The target was the bacterial EndoU nuclease domain-containing protein from Paenibacillus yonginensis.

Target sequence: MEAKILEGQRKAPKNELIGGHSPSINNANDNFAVEVLSTNADGTKNVVFTKQFPDGNISKLKKSTLFPDSWSDDQILKSITDVGNTPAISTRLRDGATWHRATINGVEIDVIKVGDDVTSGYPTGTINASRPSGF

Starting nanobody, numbered sequentially: QVQLQESGGGSVQAGGSLRLSCVASGSGIITYLMDWYRQAPGKQRELVAGITRRGIISYGDFVKGRFTISRDNAKNTVYLQMDSLKPEDTAVYYCAADVRTRGGRIDEYWGHGTQVTVSS

Every structure and every effect on binding described here was predicted by computation, not measured.

## Candidate 1

The combination p.Thr52Arg + p.Arg54Tyr + p.Glu108Asp was predicted to diminish binding greatly, leaving no reliable pose. In the starting baseline, binder Thr52 and Arg54 both hydrogen-bonded to target Glu35, and Thr52 also lay against target Val48 and Leu61. A long arginine may not have fitted there, though its effect was not isolated.

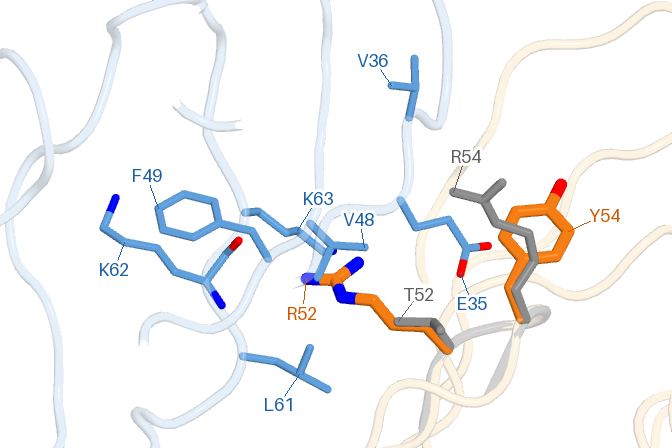
Mutations p.Arg54Tyr + p.Thr52Arg on the baseline pose, old side chains gray and new orange, with target Glu35, Val36, Val48, Phe49, Leu61, Lys62 and Lys63 blue. In every panel, a dashed line is a polar contact in that particular model; the text follows the consensus of the predictions, so the two can differ.

## Candidate 2

With p.Tyr32Lys, predicted binding was about the same, and the baseline stood. This CDR1 lysine rested on target Leu37 as tyrosine had, presumably through its hydrocarbon stem. Elsewhere, binder Asp61 gained a salt bridge to target Lys60.

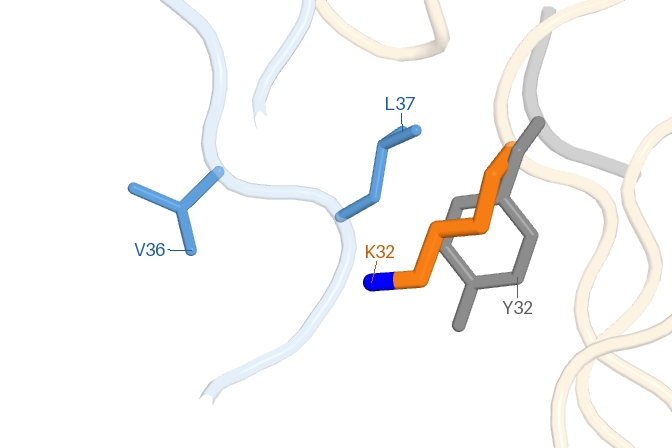
Mutation p.Tyr32Lys beside target Val36 and Leu37.

## Candidate 3

After p.Ile56Leu + p.Ile106Leu + p.Glu108Leu, the modelled interaction got stronger, and this became the baseline. In CDR3, Leu106 settled against target Leu37, which isoleucine had only grazed, while position 108 lost a faint contact with target Lys63. In CDR2, Leu56 kept target Ala33 but gave up Val34 and Leu61. Binder Asp61 again paired with target Lys60. Better hydrophobic cover of Leu37 may have helped, but no single mutation could be credited.

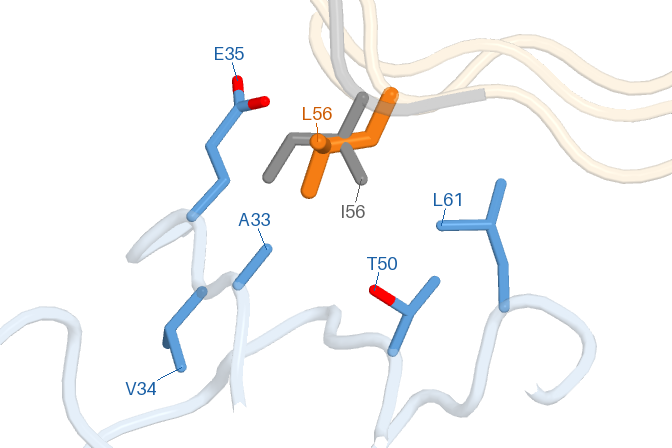
Mutation p.Ile56Leu with target Ala33, Val34, Glu35, Thr50 and Leu61.

## Candidate 4

On the new baseline, p.Tyr32Lys was predicted to boost binding and was carried forward. Binder Lys32 still leaned on target Leu37, and binder Leu106 now reached target Ser38 too. Since this mutation had been neutral earlier, its value apparently depended on the surrounding residues.

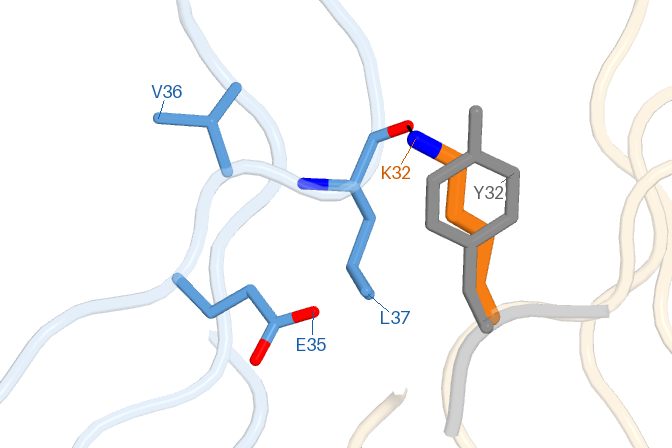
Mutation p.Tyr32Lys near target Glu35, Val36 and Leu37.

## Candidate 5

With p.Ile51Val + p.Arg54Tyr + p.Ser58Leu, predicted binding was far weaker, and the nanobody could not be placed with confidence. Binder Ser58 had hydrogen-bonded to the backbone of target Leu61, a residue that binder Ile51 only brushed. Losing the serine hydroxyl was a plausible cause, alongside disturbing binder Arg54's bonds to target Val34 and Glu35.

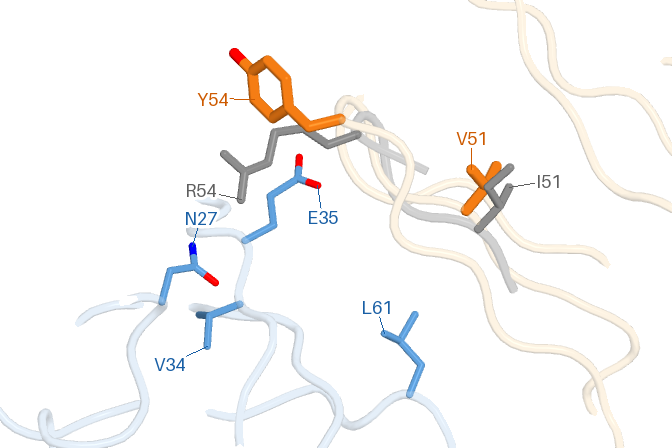
Mutations p.Arg54Tyr + p.Ile51Val with target Asn27, Val34, Glu35 and Leu61.

## Candidate 6

Mutation p.Asp107Asn left predicted binding essentially unchanged and was not kept. Neither side chain at this CDR3 position made lasting contact with the target, probably explaining why the charge mattered little.

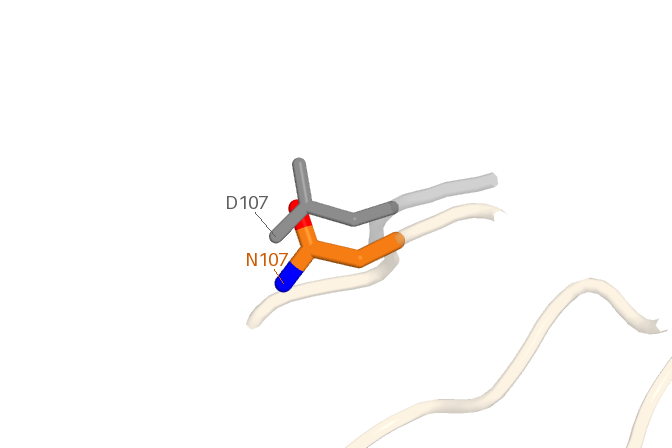
Mutation p.Asp107Asn, with no target residue close enough to draw.

## Candidate 7

Under p.Ile51Leu + p.Ser58Met + p.Tyr59Trp, the modelled interaction got much weaker, with no dependable pose. Binder Ile51 and Tyr59 had only skimmed the target, so suspicion fell on Ser58, whose hydroxyl bond methionine could not reproduce. The other two mutations might also have distorted CDR2.

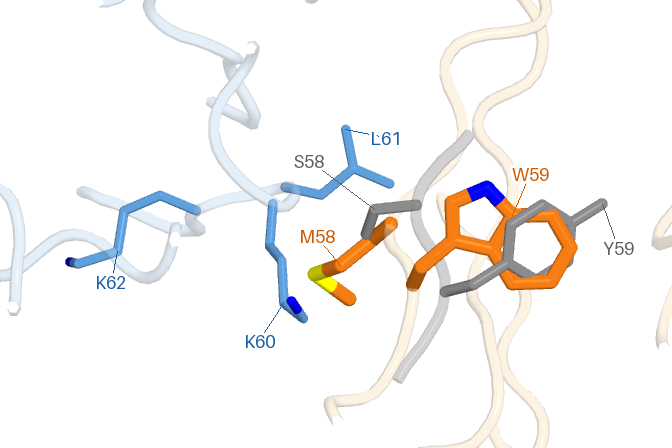
Mutations p.Ser58Met + p.Tyr59Trp overlaid on the baseline pose, with target Lys60, Leu61 and Lys62.

## Candidate 8

Predicted binding held roughly steady with p.Arg54Gly, so the baseline kept arginine. Glycine lost the hydrogen bond to the target's Val34 backbone and the packing against its Glu35, yet preserved the main-chain bond to Glu35. The backbone therefore seemed to be the useful part of this position.

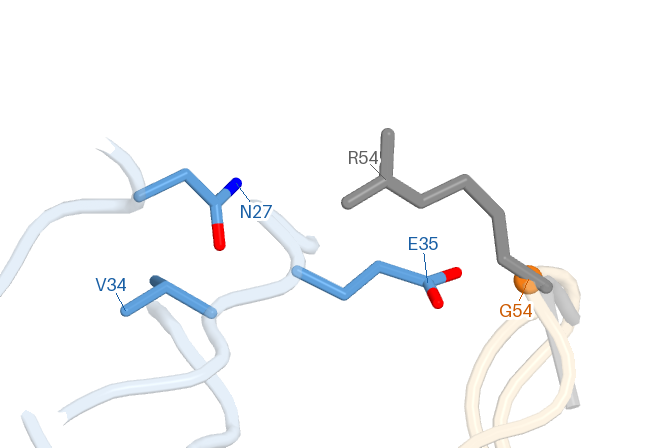
Mutation p.Arg54Gly beside target Asn27, Val34 and Glu35.

## Candidate 9

Together, p.Thr52Ile + p.Ser58Pro + p.Asp98Pro were predicted to diminish binding sharply, and no convincing complex emerged. They removed the binder groups that had hydrogen-bonded to target Glu35 and Leu61 and formed a salt bridge with target Lys63. Any of these losses, or backbone strain from the prolines, could have been responsible.

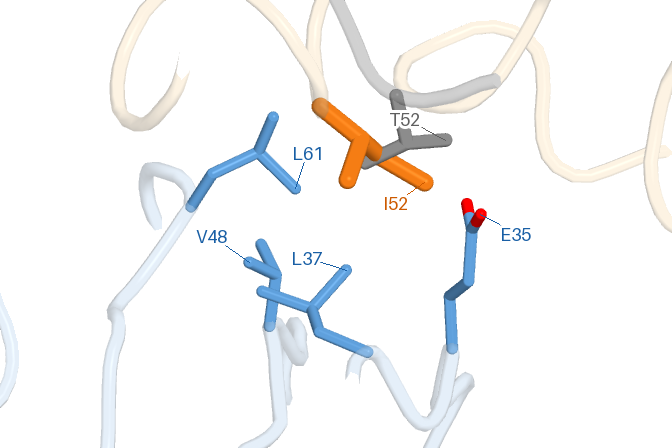
Mutation p.Thr52Ile among target Glu35, Leu37, Val48 and Leu61.

## Candidate 10

For p.Leu33Gly + p.Arg54Gln + p.Tyr59Trp, predicted binding was much weaker and the pose uncertain. Binder Leu33 had rested against target Lys63, and glycine offered no side chain to replace it. As position 54 had tolerated glycine, the lost leucine or the bulky tryptophan seemed the likelier cause.

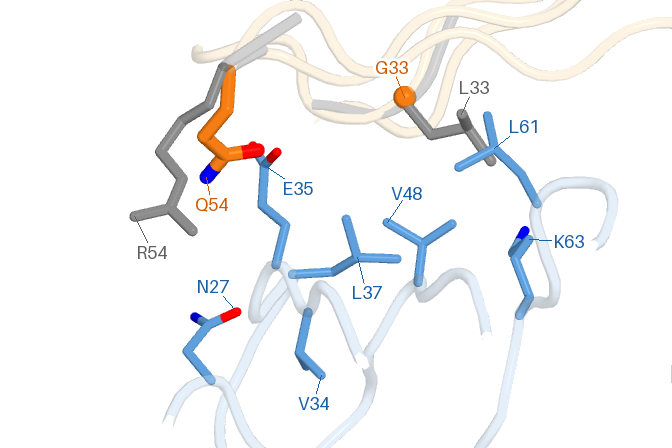
Mutations p.Arg54Gln + p.Leu33Gly on the baseline pose, with target Asn27, Val34, Glu35, Leu37, Val48, Leu61 and Lys63.

## Candidate 11

On its own, p.Asp98Ile made the modelled interaction far weaker, with no trustworthy pose. Asp98 in CDR3 had formed a salt bridge with target Lys63. A nonpolar isoleucine could not pair with that positive charge, suggesting that the bridge anchored the interface.

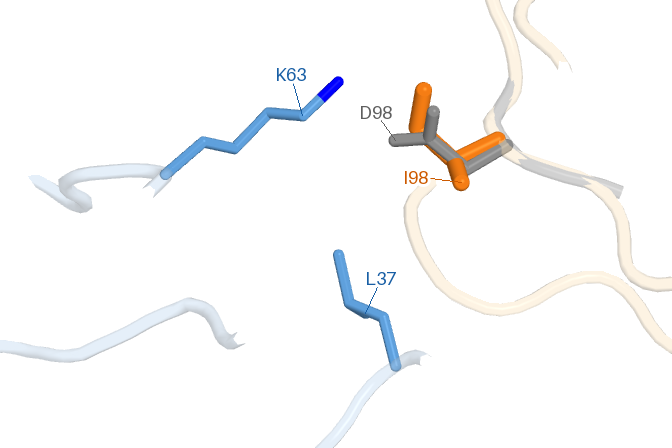
Mutation p.Asp98Ile overlaid on the baseline pose, near target Leu37 and Lys63.

## Candidate 12

The set p.Arg53His + p.Ser58Phe + p.Asp98Glu was predicted to diminish binding severely, leaving the placement unresolved. Binder Arg53 had bonded to target Glu35 through its backbone, which histidine could in principle also do. More plausibly, phenylalanine crowded target Lys60 and Leu61 while removing a hydrogen bond, or the longer glutamate misaligned the bridge to target Lys63.

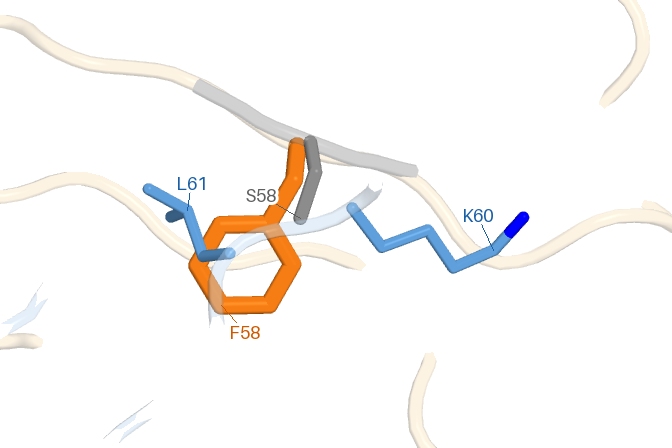
Mutation p.Ser58Phe on the baseline pose, beside target Lys60 and Leu61.

## Candidate 13

With p.Ser58Thr, predicted binding was weaker, and serine stayed. Threonine still sat against target Lys60 and Leu61 but lost the hydrogen bond to the Leu61 backbone. Its extra methyl may have turned the hydroxyl away, so merely having a hydroxyl seemed insufficient.

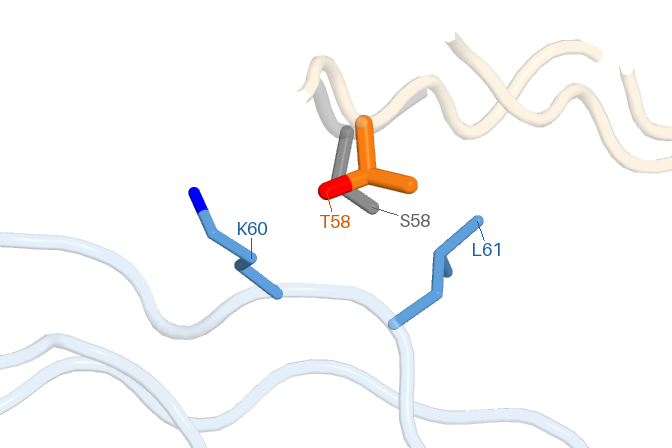
Mutation p.Ser58Thr with target Lys60 and Leu61.

## Candidate 14

After p.Thr52Phe, the modelled interaction got much weaker and lacked a credible pose. Binder Thr52 had offered a hydrogen bond to target Glu35 and compact packing against target Val48 and Leu61. The ring could not make that bond and was probably too large for the space.

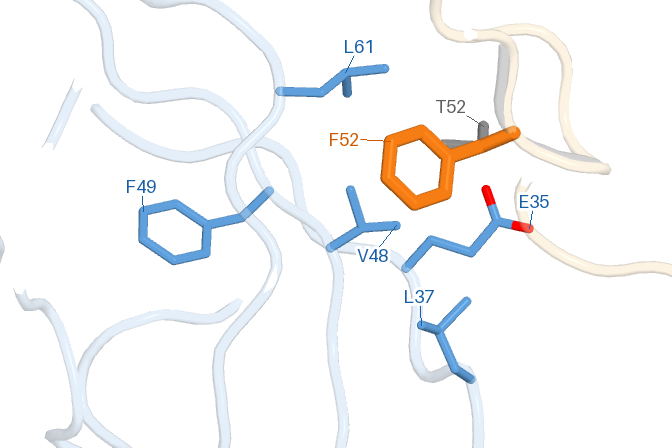
Mutation p.Thr52Phe on the baseline pose, among target Glu35, Leu37, Val48, Phe49 and Leu61.

## Candidate 15

Mutation p.Leu33Lys was predicted to diminish binding greatly, and no reliable complex formed in the model. This CDR1 leucine had lain against target Lys63. Lysine likely put two positive charges together where nonpolar packing had been.

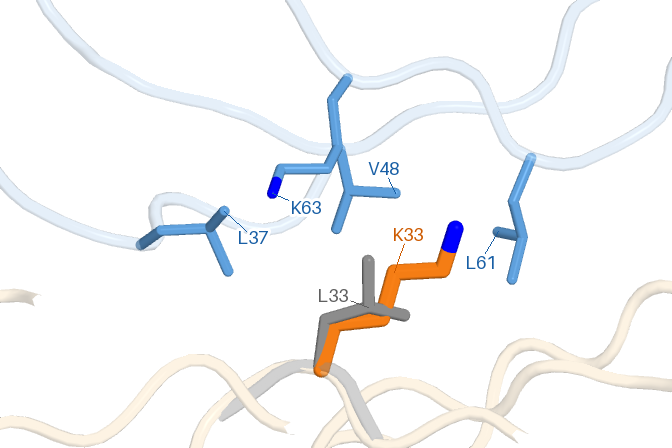
Mutation p.Leu33Lys overlaid on the baseline pose, with target Leu37, Val48, Leu61 and Lys63.

## Candidate 16

With p.Arg100Leu, predicted binding was stronger, and the mutation joined the baseline. Arg100 in CDR3 had made no persistent target contact, whereas leucine lightly touched target Leu37 and Ser38. A nonpolar side chain may have suited that patch, but such faint contacts did not fully explain the gain.

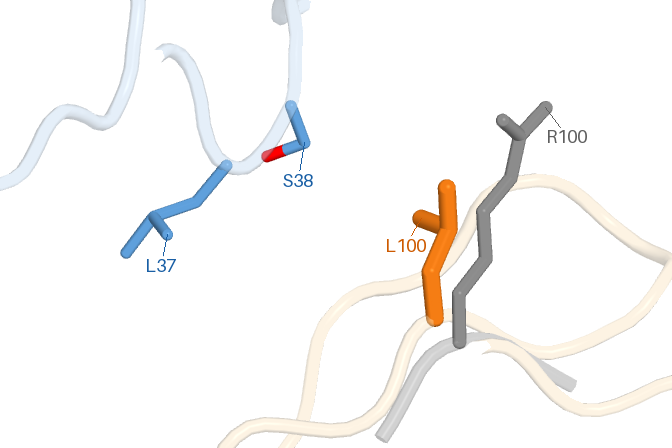
Mutation p.Arg100Leu near target Leu37 and Ser38.

## The resulting design

Candidate 16 was the best overall, carrying p.Tyr32Lys + p.Ile56Leu + p.Arg100Leu + p.Ile106Leu + p.Glu108Leu. Its predicted binding was far stronger than the starting nanobody's, and its interface was modelled with confidence.

Final sequence: QVQLQESGGGSVQAGGSLRLSCVASGSGIITKLMDWYRQAPGKQRELVAGITRRGLISYGDFVKGRFTISRDNAKNTVYLQMDSLKPEDTAVYYCAADVLTRGGRLDLYWGHGTQVTVSS

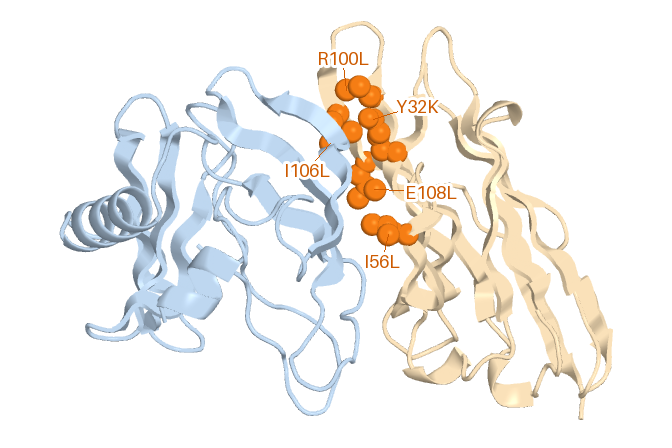
The whole final complex, target pale blue and binder pale orange, with side chains that differ from the start as orange spheres.

The predictions favored keeping four binder residues: a small hydrogen-bonding Thr52 for target Glu35, an unbranched Ser58 for the target's Leu61 backbone, and an acidic Asp98 and nonpolar Leu33 for target Lys63. Around them, the backbones of binder Arg53 and Arg54 bonded to target Glu35, binder Leu56 covered target Ala33 and Leu61, and framework Asp61 paired with target Lys60.

Predicted gains came with changes around target Leu37 and Ser38: leucine at binder position 100, and lysine at 32 once leucines at 56, 106 and 108 had arrived as a group. The predictions disfavored bulk or loss of the hydroxyl at binder position 52, even threonine at 58, positive charge at 33, and removal of the acid at 98.